The target is a YozE SAM-like domain-containing protein from Sphingomonadaceae.

Target sequence: MQPENDNGDSFGTWLLSQQDHEGWIGALAKAAKSDRRFPRAGDPDAVRKHLSEAQAEGDMFEAVDDAENLWINR

Starting antibody Fv, with heavy and light chains each numbered sequentially: VH: QVQLVESGGGVVQPGRSLRLSCAASGFRFSKSNMHWVRQAPGKGLEWVAVISFDGKEKYSVDSVKGRFTISRDNSKNTLFLQMNSLRAEDTAVYYCAKKLINPELFSNRFVWGQGTTVTVSS VL: QSVLTQPPSVSAAPGQKVTISCSGSSSDLENGYWSWYQQLPGTAPKLLIYDGDKRPSGIPDRFSGSKSGTSTTLGITGLQTGDEADYYCGTSDLLSANLVFGGGTKLTVL

The two are predicted to dock like this:
Amino acid sequence: MQPENDNGDSFGTWLLSQQDHEGWIGALAKAAKSDRRFPRAGDPDAVRKHLSEAQAEGDMFEAVDDAENLWINR
Amino acid sequence: QVQLVESGGGVVQPGRSLRLSCAASGFRFSKSNMHWVRQAPGKGLEWVAVISFDGKEKYSVDSVKGRFTISRDNSKNTLFLQMNSLRAEDTAVYYCAKKLINPELFSNRFVWGQGTTVTVSS
Amino acid sequence: QSVLTQPPSVSAAPGQKVTISCSGSSSDLENGYWSWYQQLPGTAPKLLIYDGDKRPSGIPDRFSGSKSGTSTTLGITGLQTGDEADYYCGTSDLLSANLVFGGGTKLTVL
Repeated sequence: MQPENDNGDSFGTWLLSQQDHEGWIGALAKAAKSDRRFPRAGDPDAVRKHLSEAQAEGDMFEAVDDAENLWINR
Repeated sequence: QVQLVESGGGVVQPGRSLRLSCAASGFRFSKSNMHWVRQAPGKGLEWVAVISFDGKEKYSVDSVKGRFTISRDNSKNTLFLQMNSLRAEDTAVYYCAKKLINPELFSNRFVWGQGTTVTVSS
Repeated sequence: QSVLTQPPSVSAAPGQKVTISCSGSSSDLENGYWSWYQQLPGTAPKLLIYDGDKRPSGIPDRFSGSKSGTSTTLGITGLQTGDEADYYCGTSDLLSANLVFGGGTKLTVL
């Protein structure tokens, strides 16, 4: 479990900067920006837990998987 | 292209049970949360229950807790509502519903079928 | 707990304009996605407006929507007797499963 990527960003913080990303990653980022309870300092599992508690659509969980892969290599 | 077709409604006496079904097509059913919404005669729309896409999380309005159970069969693209201990106030048209999300436009809306009527009377 | 408030009824003559308001009290609704539905007698509700101001194909432009903060307004111009119906606002947010409806507004065309 990686608390930050190579640039020192937590996953939650990094994801918020992805709102212009195409498809479901961008949609997830935009939704997270307006969610006061979003785990901004969280790792991918914290985000998955938050989405589960909110009963997010299945496509959002797929977006987290894809975003984690991008985040690790940033 | 989203299609939702409800069935299983009918006329029953108080205390009896009914099971509603909703046949779904035109979208990834196994990736979509599903809802039941109802409308009593002369009244507004009321949300009843939601089930997560994988079936692991379920919630319902307080007035039906313990009596109604939402479920799904992803292999058959079918949503269910088991209604036990029915009361007169459960009389309504029941709609199967989902959020329709367009991620590129950052938009969502709610869509539902034509409904199935449940009448609970003595 | 979110509540959406609509006037119980509005009326106007054919050819006139009406507006129907819908307001929420929760700050969580400021970023909600607003919809309006028309329910003609004996039919299921039909989507008129989504995302605050967008019309689905087939909905004439005399139906309009606007959004401000935790509220939305449906506008109907050029009223016709066939517009006599119940109108409901609704909202949801993108992440959560919450779905909230207003109590409905009965439009009478006199």

All structures and outcomes described here are computed predictions, not experimental measurements.

After heavy S52->H and light A97->I, the first candidate is predicted to lose affinity relative to the starting design, which serves as the reference until a candidate improves on it. Heavy S52 in CDR-H2 only grazes target Q55, while light A97 in CDR-L3 makes a backbone-to-backbone hydrogen bond with target A54. Both larger replacements rest against target Q55, but the hydrogen bond disappears, as does the contact between heavy P103 and target G23. Crowding around target Q55 may be the cause, though neither edit can be blamed alone.

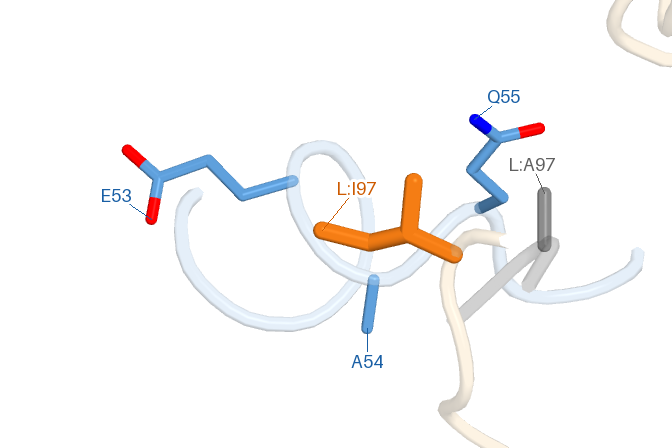
Light A97->I near target E53, A54 and Q55, with the old binder laid onto the new pose (old side chain gray, new one orange, target residues blue). Each close-up shows one of several predicted models, with close polar atoms joined by dashes; some don't hold up in repeat predictions, and the text doesn't count them.

Applied to the reference, heavy F53->R is predicted to be highly detrimental to binding. The phenylalanine, in CDR-H2, lies against target E57, G58 and F61. The arginine candidate cannot be placed reliably on the target, so its contacts are unknown. A positive charge might seem suited to this acidic stretch, but a flexible, charged side chain is probably a poor substitute for a ring lying over glycine and beside another aromatic.

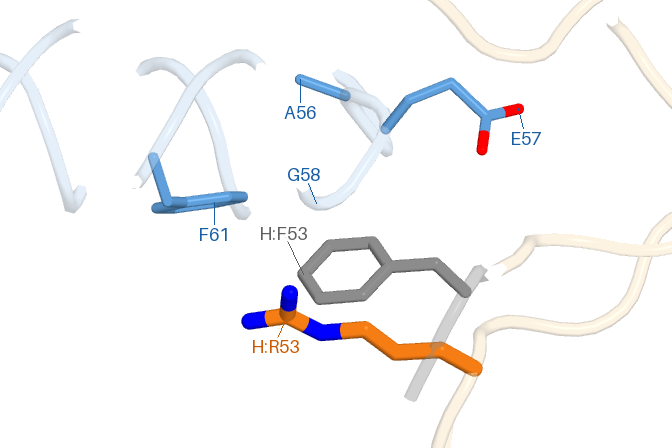
Heavy F53->R with target A56, E57, G58 and F61.

Heavy F53->E combined with heavy F106->D is expected to be strongly unfavorable for binding. These edits remove the ring on target E57, G58 and F61 along with the CDR-H3 ring on target A27, K30 and A31, and no dependable pose results. Carboxylates are costly to bury against nonpolar surfaces, and heavy E53 may also repel target E57. The share of each edit is unresolved.

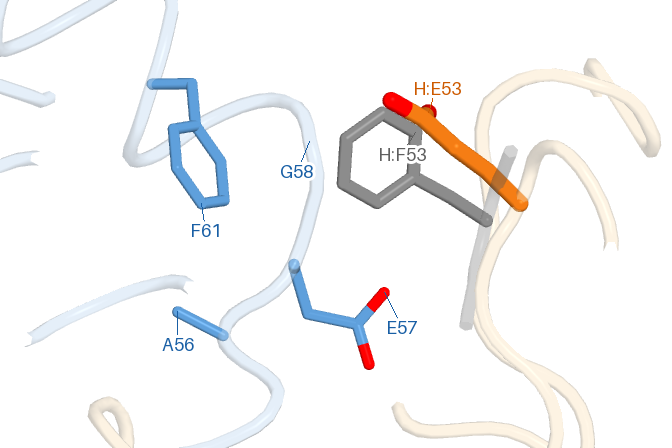
Heavy F53->E with target A56, E57, G58 and F61.

Compared with the reference, heavy R28->T with light L95->N is predicted to reduce affinity. Heavy R28 in CDR-H1 forms salt bridges with target D59 and E62, and light L95 in CDR-L3 sits against target A31, D35 and M60. The new pose is uncertain. Threonine cannot supply the charge and asparagine is a polar replacement for leucine, so either edit could account for the decline.

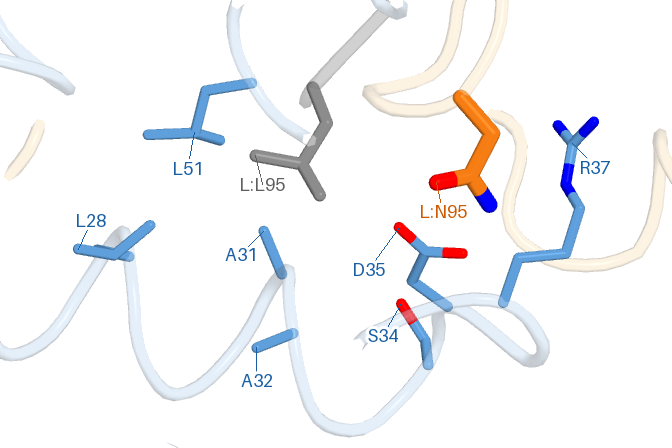
Light L95->N near target A31, D35 and L51, with the candidate laid onto the earlier design's pose.

With heavy F53->M and light S96->K, the binder shows a loss in predicted affinity. Methionine keeps the position facing target E57, G58 and F61 hydrophobic but gives up the ring. Lysine adds length and charge in CDR-L3, where serine only brushes target A54. The modelled complex is too uncertain to show what either new side chain does.

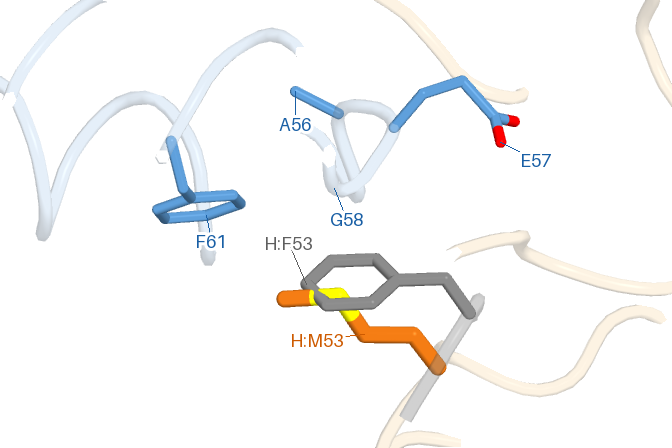
Heavy F53->M with target A56, E57, G58 and F61.

On its own, heavy F53->M is predicted to be detrimental to binding. Methionine still reaches target G58 but lacks the phenylalanine's contacts with target E57 and F61, and heavy K31 also stops packing against target G58. This edit is therefore enough to cause a decline without light S96->K. Hydrophobic character alone does not appear to satisfy the position.

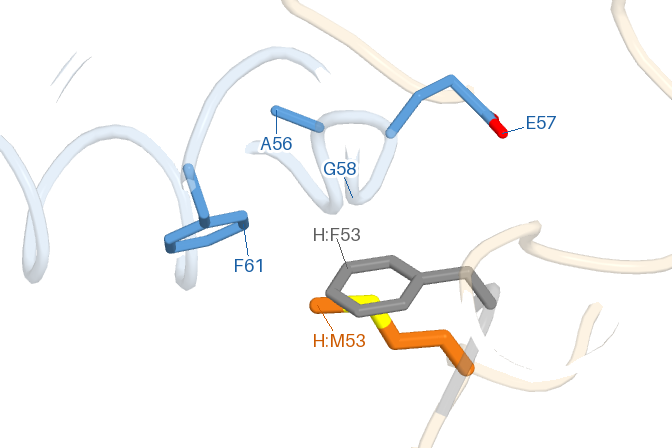
Heavy F53->M beside target A56, E57, G58 and F61.

Heavy V50->L together with heavy P103->L is roughly neutral for predicted binding. At heavy position 50 in CDR-H2, leucine skims target Q55 just as valine does. In CDR-H3, leucine takes over the proline's contacts with target G23 and W24. Elsewhere, light L95 gains contact with target L51, while light A97 loses its backbone hydrogen bond to target A54. These shifts may offset each other, and the starting design remains the reference.

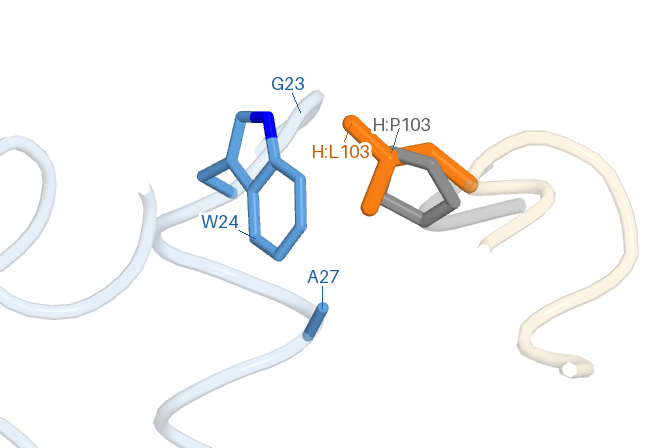
Heavy P103->L with target G23, W24 and A27.

Heavy E57->Q with light L94->I is predicted to enhance affinity over the reference. In CDR-H2, the glutamate simply leans on target Q55, whereas glutamine hydrogen-bonds to the backbone and side chain of target S52. An amide can donate hydrogen bonds that a carboxylate cannot, and it sheds a negative charge near an acidic target. In CDR-L3, light L94 contacts target A31 and M60, while isoleucine keeps only a faint touch on the latter. The contacts suggest that the glutamine helps, but neither edit is tested alone. Both carry forward into the new reference.

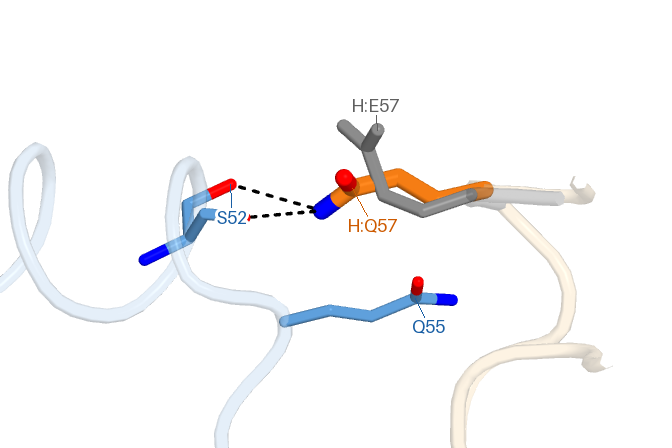
Heavy E57->Q with target S52 and Q55.

After heavy F53->I and heavy P103->R, the binder is expected to suffer a large loss in affinity. Isoleucine retains only target G58 from the ring's contacts. Arginine keeps the proline's packing on target W24 and adds a backbone hydrogen bond to it, plus a salt bridge with target D66. Other CDR-H3 residues also gain contact with target W24 and E57. However, heavy K31 loses its packing and salt bridge with target E62, and heavy Q57 loses its bond to the target S52 side chain. The gains apparently fail to offset these losses, though the edits' separate effects are unknown.

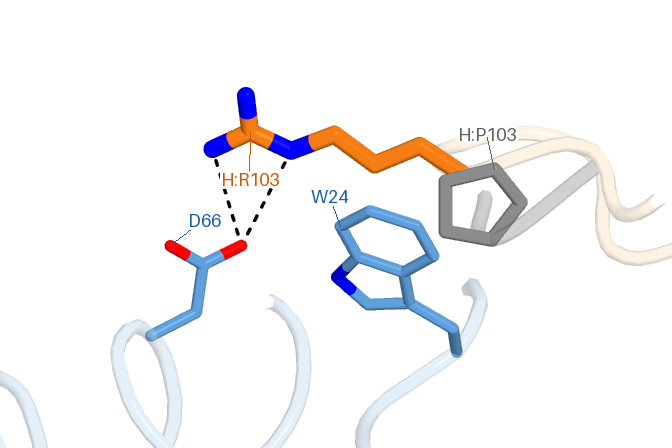
Heavy P103->R with target W24 and D66, with the old binder laid onto the new pose.

Applied to the reference, heavy K99->Y is predicted to harm binding. Both lysine and tyrosine make only marginal contact with target E57 from this CDR-H3 position. Heavy I101 gains packing on that glutamate, while light A97 loses its backbone hydrogen bond to target A54. The direct contacts explain little, but removing a positive charge near target E57 is a plausible cost.

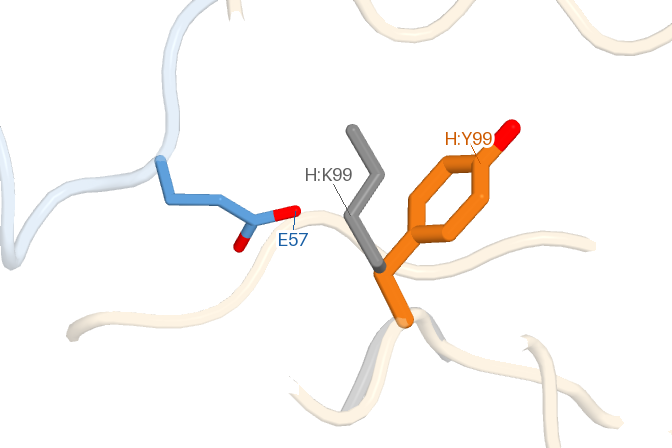
Heavy K99->Y with target E57.

Heavy S52->T is favorable for modelled binding. The serine has no persistent target contact in the reference, whereas threonine packs against target Q55. Heavy Q57 also gains a hydrogen bond to that glutamine, although light A97 stops packing on it. The extra methyl group likely fills a small gap while the hydroxyl is retained, a more modest addition than the earlier histidine. This candidate becomes the reference.

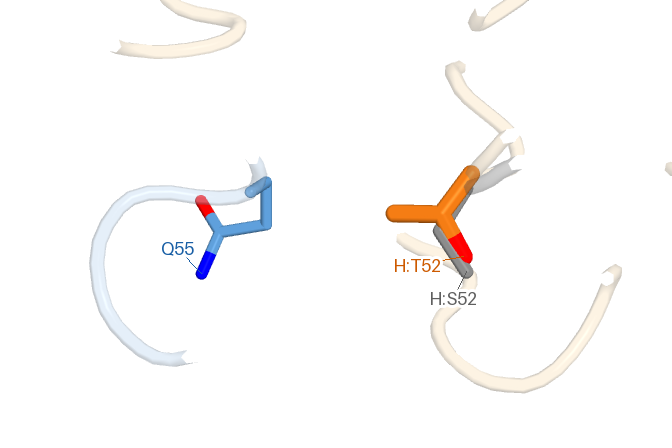
Heavy S52->T with target Q55.

Light G52->A, compared with the reference, is predicted to leave affinity about the same. Neither glycine nor alanine engages the target consistently from this CDR-L2 position, so the added methyl presumably has nothing to act on. The edit is not carried forward.

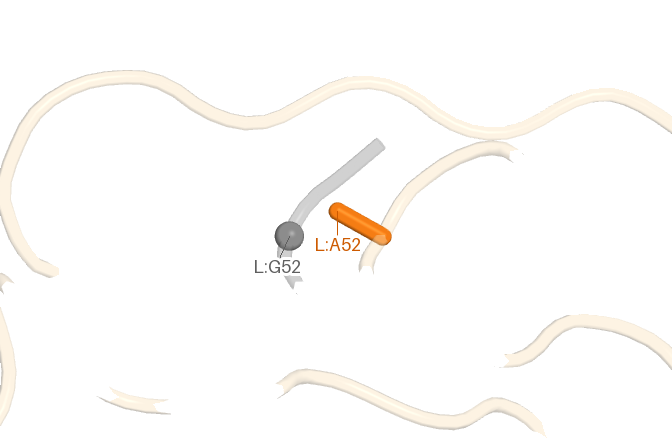
Light G52->A, with no target residue close enough to be drawn.

With light S27->E and light D28->A, predicted affinity is about level with the reference. In CDR-L1, position 27 has no stable target contact before or after, and alanine drops the aspartate's glancing contact with target R37. Light L95 meanwhile trades target M60 for L51. Moving a negative charge along this peripheral loop seems to matter little, and the reference stands.

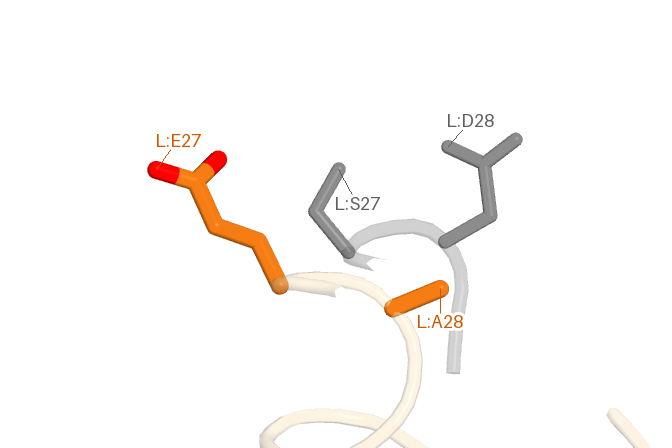
Light S27->E and D28->A, with the old binder laid onto the new pose and no target residue close enough to be drawn.

In this binder, heavy F106->W with light S96->Y is predicted to be about neutral for binding. Tryptophan covers target A27, K30 and A31 as phenylalanine does, suggesting that this helix face accepts a larger ring. Tyrosine keeps the serine's contact with target A54, extends to target D35 and R37, and hydrogen-bonds to that aspartate. Its neighbor light L95, however, loses target A31 and M60, which may cancel the benefit. Neither edit is kept.

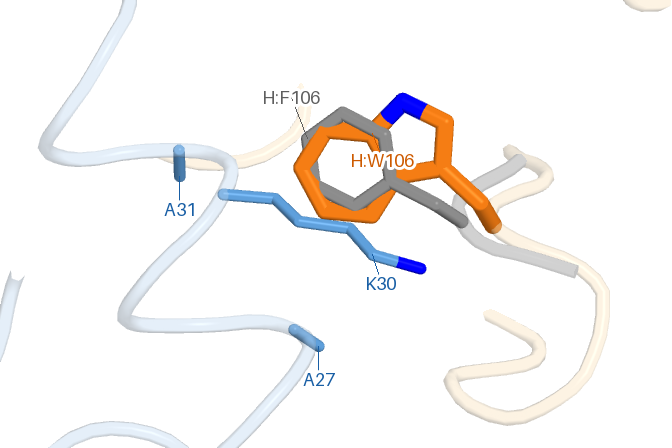
Heavy F106->W with target A27, K30 and A31.

Heavy F53->H is close to neutral for computed binding. Of the phenylalanine's partners, target E57, G58 and F61, histidine retains only the glycine. Methionine does the same yet fares worse against its own reference, so these contacts do not explain the difference. One inference is that a flat aromatic ring over target G58 matters more than hydrophobicity. The reference keeps phenylalanine.

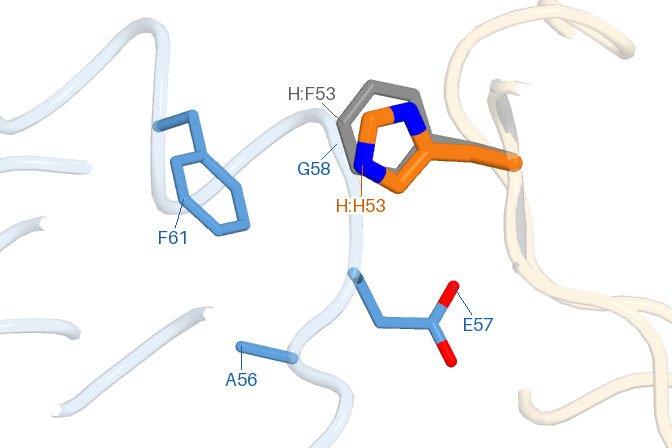
Heavy F53->H with target A56, E57, G58 and F61.

Relative to the reference, heavy Y59->R with heavy N108->L is predicted to raise affinity. In CDR-H2, the tyrosine's packing on target Q55 gives way to a hydrogen bond from arginine, whose charge may also suit the acidic target. Heavy position 108 in CDR-H3 has no lasting target contact with either residue, so any effect there is probably indirect. Heavy K99 now packs against target E57, and light I94 against target A31. The credit cannot be divided between the edits, and both are kept.

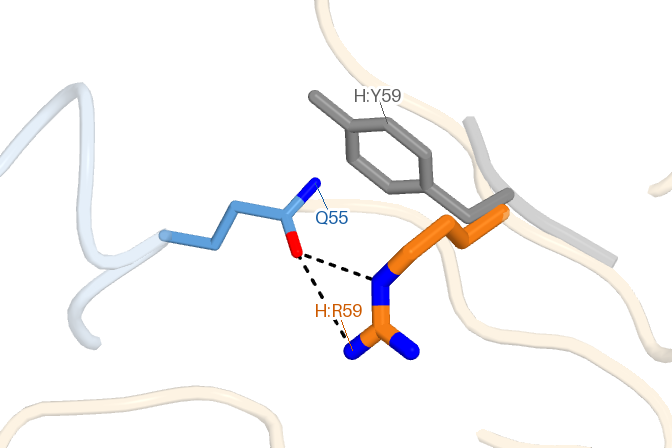
Heavy Y59->R with target Q55.

This last candidate is the best overall, with predicted binding far better than that of the starting design. It carries heavy S52->T, E57->Q, Y59->R and N108->L, together with light L94->I, and its interface is modelled with confidence.

Final sequence: VH: QVQLVESGGGVVQPGRSLRLSCAASGFRFSKSNMHWVRQAPGKGLEWVAVITFDGKQKRSVDSVKGRFTISRDNSKNTLFLQMNSLRAEDTAVYYCAKKLINPELFSLRFVWGQGTTVTVSS VL: QSVLTQPPSVSAAPGQKVTISCSGSSSDLENGYWSWYQQLPGTAPKLLIYDGDKRPSGIPDRFSGSKSGTSTTLGITGLQTGDEADYYCGTSDILSANLVFGGGTKLTVL

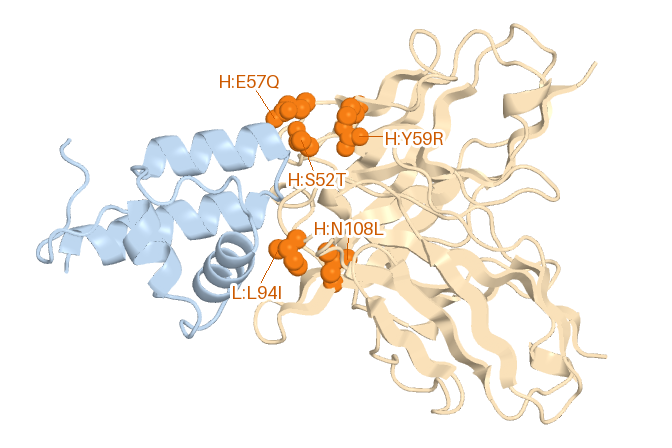
The whole final complex, with the target pale blue, the binder pale orange and the side chains that differ from the start as orange spheres.

Against this target, the predictions favor an aromatic ring at heavy 53 over target G58, with phenylalanine and histidine performing similarly. Around target S52 and Q55, they favor a compact threonine at heavy 52 and hydrogen-bond donors at heavy 57 and 59, although the glutamine and arginine are each supported only by paired edits. The acidic stretch appears to suit positive side chains: heavy R28 and K31 supply the salt bridges to the target D59 and E62 patch, and heavy K99 lies against target E57. Heavy N33, never varied, hydrogen-bonds with target Q55 and E57.

Nonpolar packing carries much of the rest, with heavy I101 and P103 on target W24, an aromatic at heavy 106 on target A27, K30 and A31, and light L95 on target A31, D35 and M60. The small light A97 pairs its backbone with that of target A54.

The predictions argue against charged or aliphatic residues at heavy 53 and against tyrosine at heavy 99. Paired edits also cast doubt on adding bulk at heavy 52 and light 97, removing the charge at heavy 28, and making light 95 or heavy 106 polar. The peripheral CDR-L1 and CDR-L2 edits offer no predicted gain, and new contacts need not help when they come at the expense of existing ones.